A phenylalanine sits between a glycine and an arginine in a loop of the target, an acyl-CoA thioester hydrolase from Bacillaceae. That loop, a nearby strand and a few neighbouring residues form the site for a 64-residue minibinder. All the structures and binding effects described here are computed, and however reasonable they look, none has been measured.

Target sequence: MHKTTSRIQIRYGETDQMGVVYHANYVIYLEIGRTDFLASLGFKYNEMEESGYVSPVLSIDVHYKKALRYGDTATVYTWLEAYDGLKMTYGYTIVNENGETAVAAKSVHLCVTREGFRPVRVRTAFPELNKAYKLVLEGDA

Starting binder: SDYSDEEILFLALKALGFSARNYGLSKERVEKAGENLLEEAKEISPKVYEEAKRMVDEILKELS

Folding the sequences together gives this model.
Amino acid sequence: MHKTTSRIQIRYGETDQMGVVYHANYVIYLEIGRTDFLASLGFKYNEMEESGYVSPVLSIDVHYKKALRYGDTATVYTWLEAYDGLKMTYGYTIVNENGETAVAAKSVHLCVTREGFRPVRVRTAFPELNKAYKLVLEGDA
Amino acid sequence: SDYSDEEILFLALKALGFSARNYGLSKERVEKAGENLLEEAKEISPKVYEEAKRMVDEILKELS
């Protein structure tokens, strides 16, 4: 399975009064991981937007297992869980410095036109990304 | 892996709703996107249009 890693330095502003990362900030770490995953396939979100598309979220599922604290370094592992030409499902784990899982998550996304929010198949908008997604999934078998 | 036009439309409406609630889309942007999706819904059927309209109206109502 093709997995990318993203290193996150936990900042004080991301934590609550007890120095523990506030749960909403984990979604930002997932986005960082997803961005790096696309970059590993030769693709960037800003280039998608410049081409007139965005990739909105349909759903996010997050399971909190261990706290992360100010001063920790965390690693986000990101992979493509499923892809059917229209929907992309990403899988994630966030691990602490000891390799223990702090968060496990999944998110589901579409590709739509930025101006009109009209859905597009990835093959139509981004043929090379479509090929890369298919290769990544086939390589897992 | 083939989606009907109706299925694609409702996935886009679900994504619009999620974005509006969680990413702070302006009411104007939701109205414009909703208008375009409703045009697509009309091309499918009056029944699809009615359901899509309800969904767009609900999203806009949630944005105060």

The phenylalanine is target Phe117, and it starts out against Leu16 from the binder's first helix and Ala33 from its second. The first helix also covers target Pro119 and the stretch from Pro56 to Ile60, while binder Tyr3 reaches target Asp84, Leu86 and Lys87. Every edit is made to the binder, starting from the best design so far, called the parent.

The first design combines Tyr3His and Tyr23Glu, and it scores about level with the parent, which stays. Both positions lie in loops. His3 keeps the tyrosine's hydrogen bond to target Asp84 and its contact with Leu86, but gives up packing against Asp84 and Lys87. Glu23 only grazes target Pro56 and Val57, where Tyr23 rests on Val57. The lost packing seems to cost little, unless the edits offset each other.

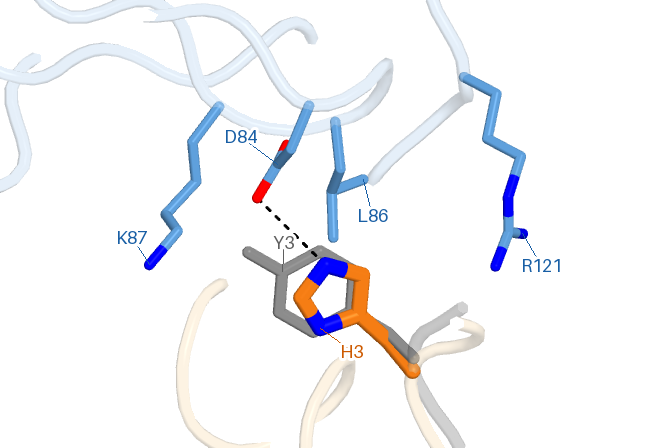
Tyr3His beside target Asp84, Leu86 and Lys87, with the old side chain gray, the new one orange and target residues blue. Dashes in these pictures mark polar contacts in a single prediction; the discussion ignores those that don't recur across predictions.

Ala12Met with Leu16Val is predicted to weaken binding. In the parent, these first-helix residues lie against target Pro119 and Phe117 respectively. The edited binder cannot be placed reliably, so there are no new contacts to read. Methionine may crowd the proline, or the shorter valine may fall short of the ring.

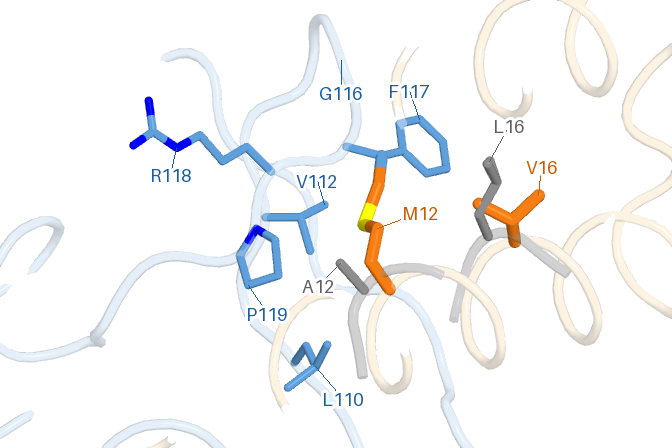
Ala12Met and Leu16Val near the target loop from Gly116 to Pro119.

With Ala33His and Ala41Gly, both in the second helix, computed binding goes up sharply. His33 lies against target Phe117 as the alanine does, and an imidazole ring could cover more of that aromatic surface than a methyl group. Position 41 has no lasting contact with the target before or after. The histidine is the easier explanation, but the pair shares the credit, and both edits pass into the new parent.

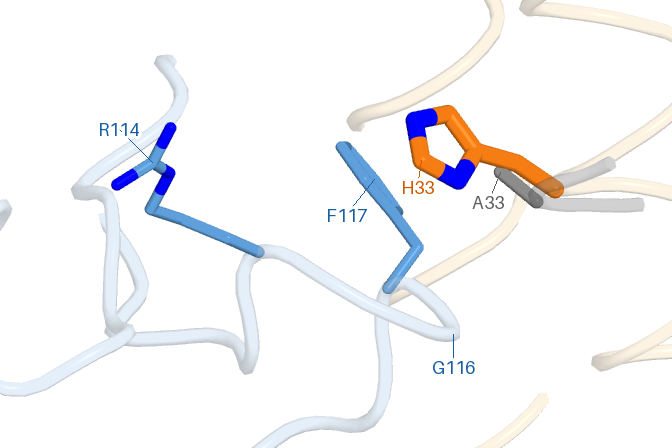
Ala33His with target Arg114, Gly116 and Phe117.

Tyr3His returns alongside Lys32Glu, and the design scores far below the parent. His3 again retains the hydrogen bond to target Asp84 with reduced packing. On the second helix, Lys32 forms a salt bridge with target Glu115, and the edit replaces it with two negative charges close together. Since Tyr3His is tolerated in its earlier pairing, this repulsion is the likelier cause.

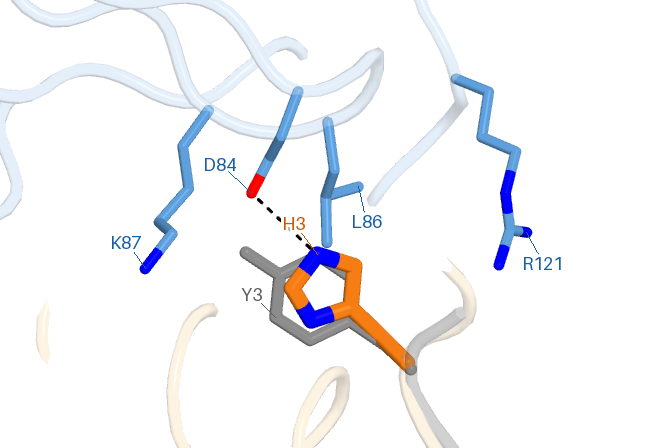
Tyr3His among target Asp84, Leu86, Lys87 and Arg121.

Lys14Glu alone makes the binder less likely to bind, by the model. Lys14, in the first helix, leans on target Leu58, which glutamate hardly reaches. Lysine carries a long hydrocarbon stem beneath its charge, and that stem probably suits a leucine better than a shorter, acidic side chain does.

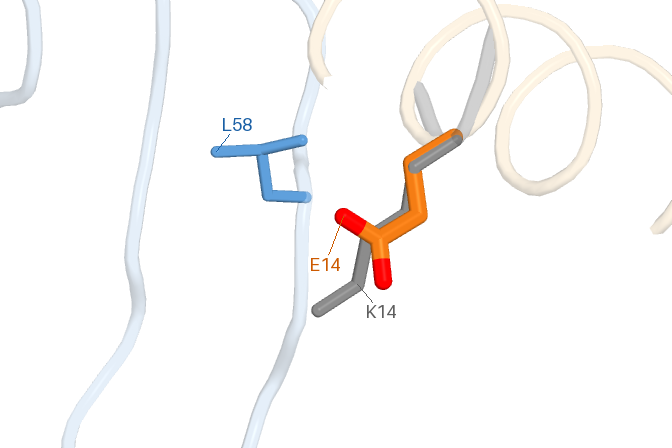
Lys14Glu next to target Leu58.

Pairing Tyr23Arg with His33Asp sends computed binding steeply down. Arg23 gives up the tyrosine's contact with target Val57 and merely brushes target Glu31. Asp33 still meets target Phe117, but a carboxylate is costly to shield from water and a poor partner for an aromatic face. Either change could be responsible, and a new hydrogen bond from binder Arg29 to the backbone of target Arg114 does not make up the loss.

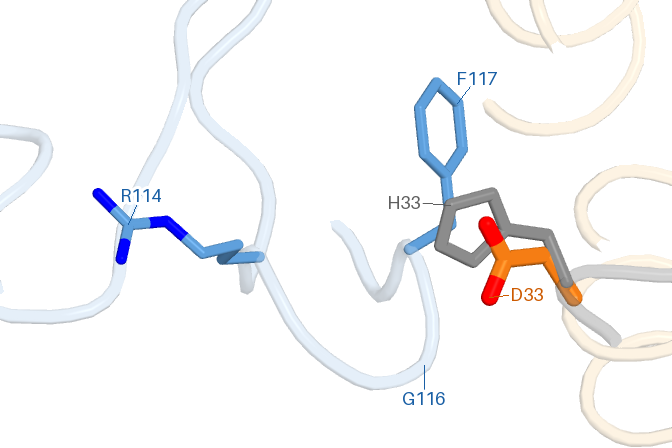
His33Asp with target Arg114, Gly116 and Phe117.

Leu16Arg is predicted to weaken binding greatly. The parent's leucine presses on target Phe117, whereas the arginine version yields no dependable bound arrangement. Arginine can pair favorably with aromatic rings, but here it plausibly pushes a long, charged group into a space suited to a nonpolar one.

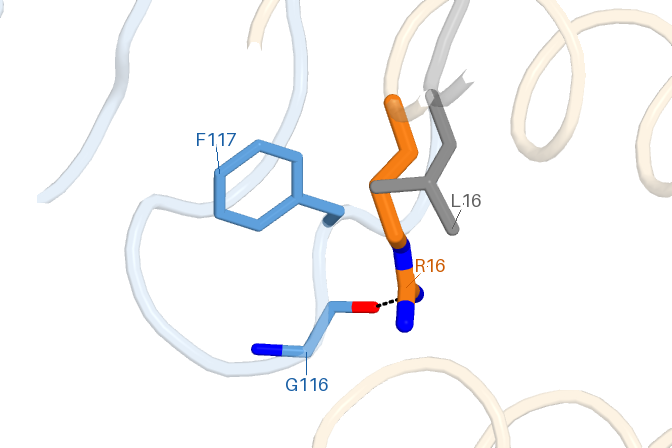
Leu16Arg beside target Gly116 and Phe117.

The design carrying Leu37Tyr scores below the parent. Leu37, on the second helix, touches target Phe117; the tyrosine instead lies against target Arg118 and hydrogen bonds to the backbone of Gly116. The first helix picks up contacts with target Leu110, Pro56 and Phe117, but binder Ile8 loses target Pro119, and binder Leu11 and Lys14 both lose target Leu58. The larger ring appears to shift the whole interface, at a price the hydrogen bond does not repay.

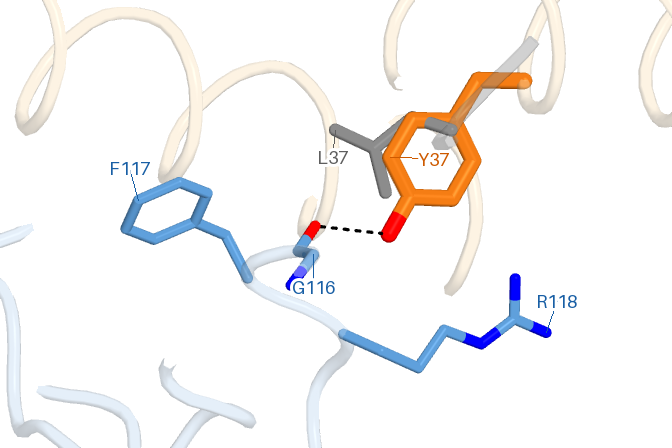
Leu37Tyr along target Gly116, Phe117 and Arg118.

Tyr3Arg and Tyr23Trp together leave the binder far less likely to bind, by the model. In the parent, Tyr3 hydrogen bonds to target Asp84 and Tyr23 rests on target Val57. One might expect arginine to pair with the aspartate, but the modelled complex is too uncertain to show that, or to say which edit does the harm.

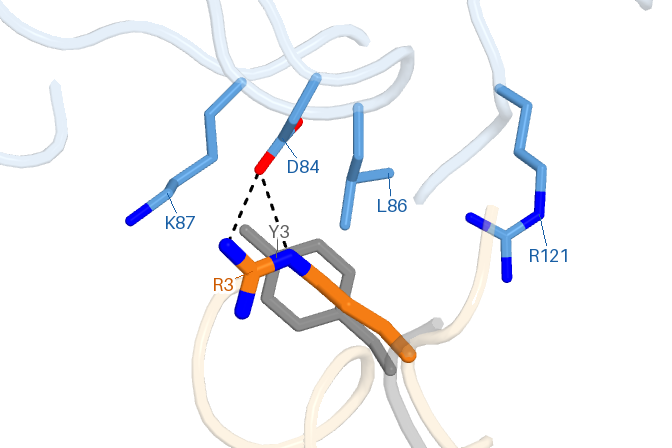
Tyr3Arg near target Asp84, Leu86, Lys87 and Arg121.

With Ile8Arg and Phe18Ile in the first helix, computed binding goes down. Arg8 keeps the contact with target Pro119 and adds Leu86. Binder Phe18 spreads over target Val57, Ser59 and Ile60, while isoleucine reaches only Val57 and Leu58. Reduced coverage of the strand is a reasonable explanation, though the new charge at position 8 may contribute.

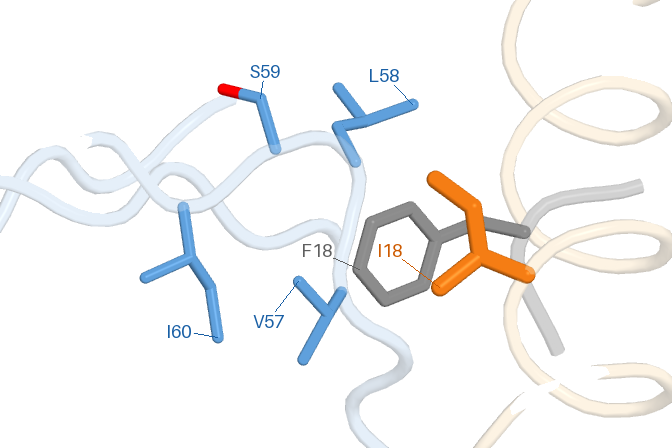
Phe18Ile against the target stretch from Val57 to Ile60.

Leu11Val plus Phe18Tyr scores far below the parent. Val11, in the first helix, stays on target Leu58 but exchanges Lys87 for Leu110. Tyr18 holds target Val57 and Ile60 and loses Ser59. These modest contact changes do not explain so large a drop, although a shorter side chain at 11 could loosen the packing and a hydroxyl at 18 could be awkward to bury.

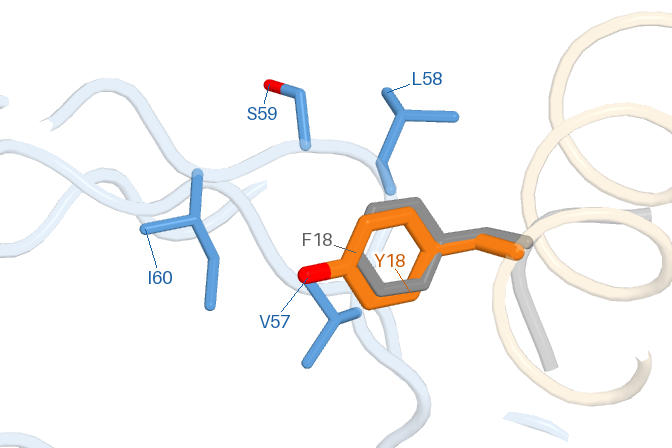
Phe18Tyr with target Val57, Leu58, Ser59 and Ile60.

Asp5Glu with Ile8Met is predicted to strengthen binding, and this design becomes the parent. Position 5 makes no consistent target contact in either form. Where Ile8 touches target Pro119, Met8 reaches Leu86 and Arg121 as well. Binder Tyr3 also gains a backbone hydrogen bond to target Arg121, and binder Leu11 meets target Leu110. The flexible, unbranched methionine may fill this space better, but glutamate also favors helices more than aspartate does, so either edit could help.

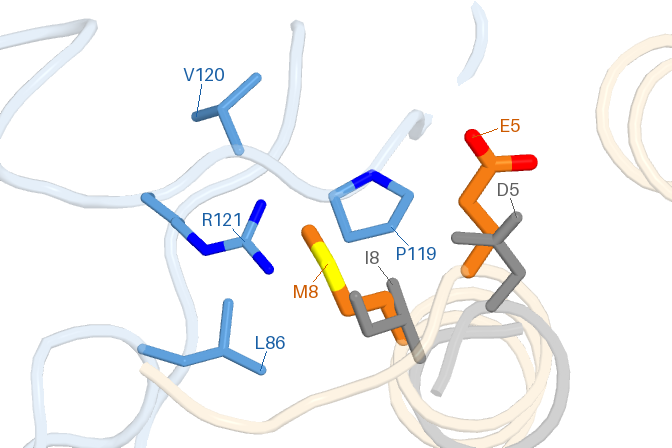
Ile8Met and Asp5Glu with target Leu86, Pro119, Val120 and Arg121.

After Tyr3Asp and Ser64Asn, computed binding goes down. Asp3 loses all of the tyrosine's contacts, including the hydrogen bonds to target Asp84 and Arg121, and its charge may be repelled by Asp84. Position 64, at the binder's tail, has no stable contact either way, which points toward position 3. Binder Ser4 now hydrogen bonds to target Arg121 and binder His33 touches target Gly116, apparently too little compensation.

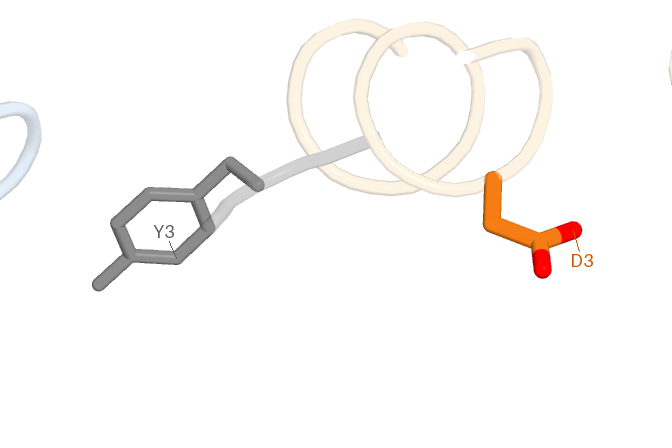
Tyr3Asp, with the old binder laid onto the new pose and no target residue near enough to draw.

Ser19Ile makes the design much less likely to bind, by the model. The serine, in the first helix, only skims target Pro56 and Phe117. Isoleucine packs against Phe117, and binder Phe18, Leu25 and Leu37 gain contacts too. However, target Leu58 loses binder Leu11 and Lys14, and the backbone hydrogen bond from binder Tyr3 to target Arg121 disappears. The added bulk seems to act as a wedge, closing one part of the interface while opening another.

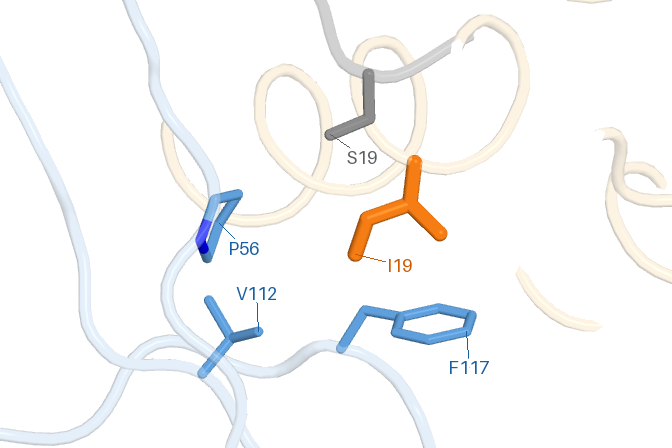
Ser19Ile near target Pro56, Val112 and Phe117.

Leu11Phe and Lys14Ser are together predicted to weaken binding severely. In the parent, both positions contact target Leu58. Phe11 keeps target Leu110 but leaves Leu58 for Leu86, and Ser14 scarcely reaches Leu58. The edits cannot be separated, but uncovering this strand leucine again accompanies a poorer result.

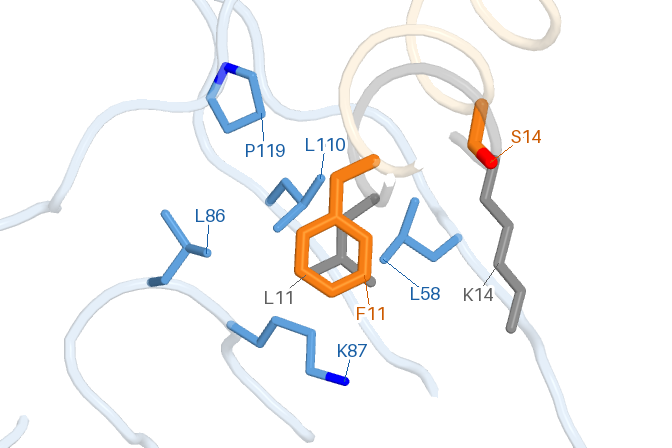
Leu11Phe and Lys14Ser around target Leu58, Leu86 and Leu110.

Glu40Ile scores above the parent and is carried forward. This second-helix glutamate forms a salt bridge with target Arg118 in the starting design, but in the current parent it simply lies against it. Isoleucine keeps that packing, and binder His33 gains a contact with target Gly116. Arginine has a nonpolar stem, which a hydrophobic neighbour may suit better than an unpaired acid does.

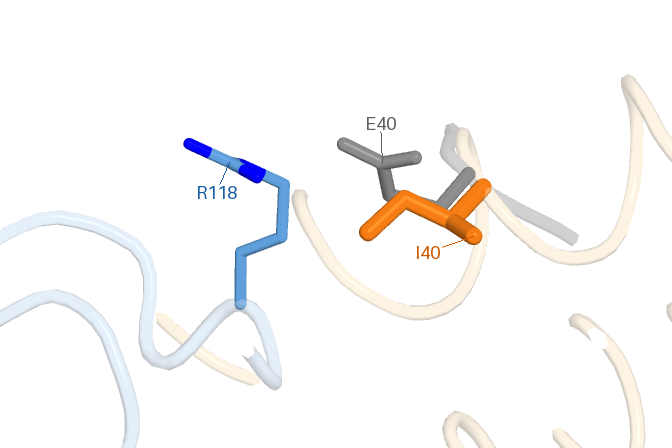
Glu40Ile beside target Arg118.

With Leu16Ser, computed binding goes down a long way. Serine still touches target Phe117, but it is small and polar and presumably buries much less of the ring than leucine. Taken with the valine and arginine designs, this suggests that position 16 needs both reach and nonpolar character.

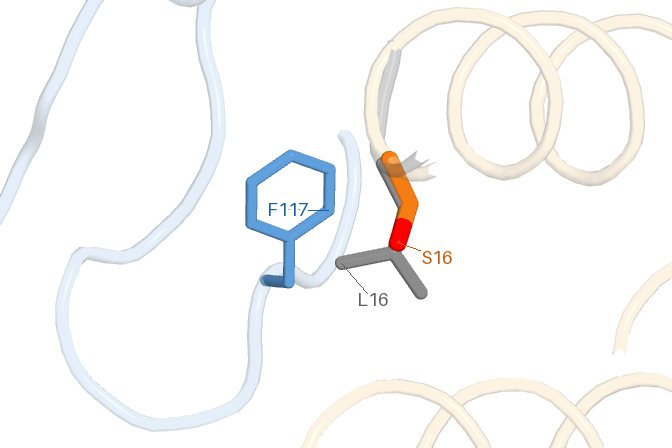
Leu16Ser next to target Phe117.

The combination of Ala12Trp and His33Leu scores far below the parent. Ala12 touches only target Pro119, whereas tryptophan extends across Phe117, Arg118 and Pro119 and hydrogen bonds to the backbone of Gly116 and Phe117. Leu33 keeps target Phe117 but loses Gly116. Binder Ser19, Tyr23 and Leu25 also gather on Phe117, while binder Met8 loses target Pro119 and Val120, and binder Tyr3 loses its bond to target Arg121. The bulky indole may displace the start of the first helix, though removing the histidine could matter too.

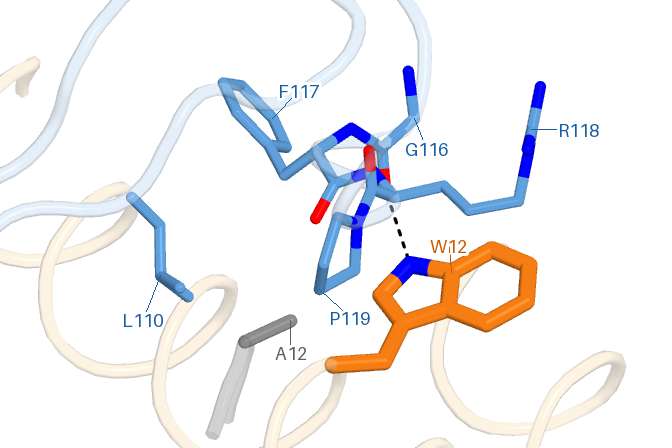
Ala12Trp with target Leu110 and the loop from Gly116 to Pro119.

Asp2Asn with Tyr3Asp is predicted to weaken binding. Position 2 loses its faint touch on target Arg121, and Asp3 again holds none of the tyrosine's contacts. Further along, binder Leu11 gains target Leu86 while binder Lys14 slips off target Leu58. Tyr3Asp has now fared poorly with two different partners, which supports the inference that it is the cause.

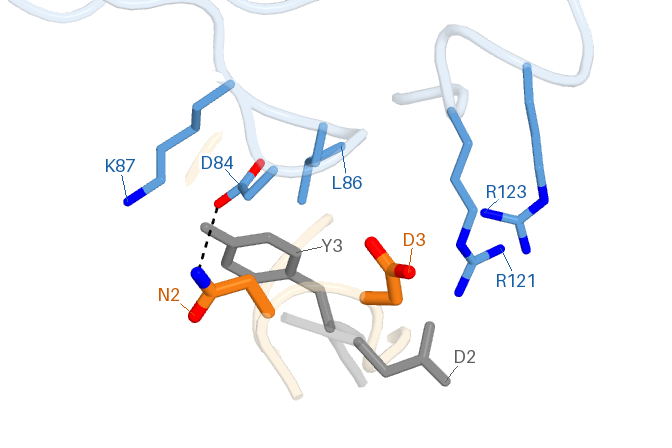
Tyr3Asp and Asp2Asn with target Asp84, Leu86, Lys87 and Arg121.

The best design overall is the one made by Glu40Ile, which also inherits Ala33His, Ala41Gly, Asp5Glu and Ile8Met. It scores far above the starting binder, and its interface is predicted with confidence.

Final binder: SDYSEEEMLFLALKALGFSARNYGLSKERVEKHGENLLEIGKEISPKVYEEAKRMVDEILKELS

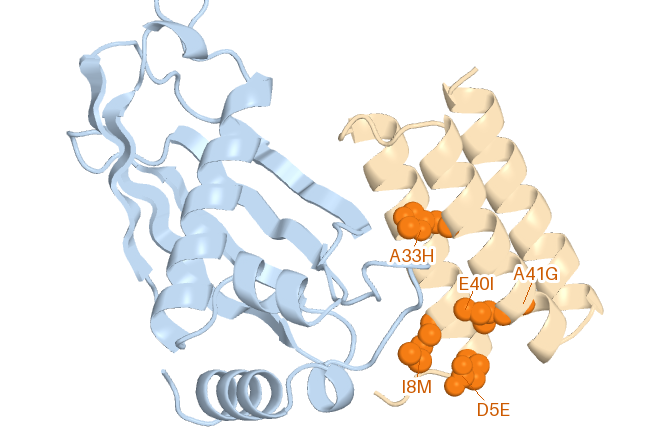
The whole final complex, with the target pale blue, the binder pale orange and side chains that differ from the start as orange spheres.

The predictions favor a binder that surrounds target Phe117 while staying seated on target Leu58 and Pro119. Around the phenylalanine, that means leucines at binder positions 16 and 37 and histidine at 33, whose benefit is seen only together with Gly41. Isoleucine at 40 is preferred to glutamate against target Arg118. Along the target strand, the favored binder residues are Leu11 and the long-stemmed Lys14 over Leu58, with Phe18 spanning target Val57 to Ile60. Near the binder's start, the model favors a flexible, nonpolar methionine at 8, introduced with Glu5, and a ring at 3 that can hydrogen bond to target Asp84.

The same predictions argue for keeping binder positions 12 and 19 small, and against short or charged side chains at 16. They disfavor an acid at 14 and, on the evidence of paired edits, at 3, 32 and 33. Extra contacts around target Phe117 do not improve computed binding when they come at the expense of the first helix's packing on target Leu58 or Pro119.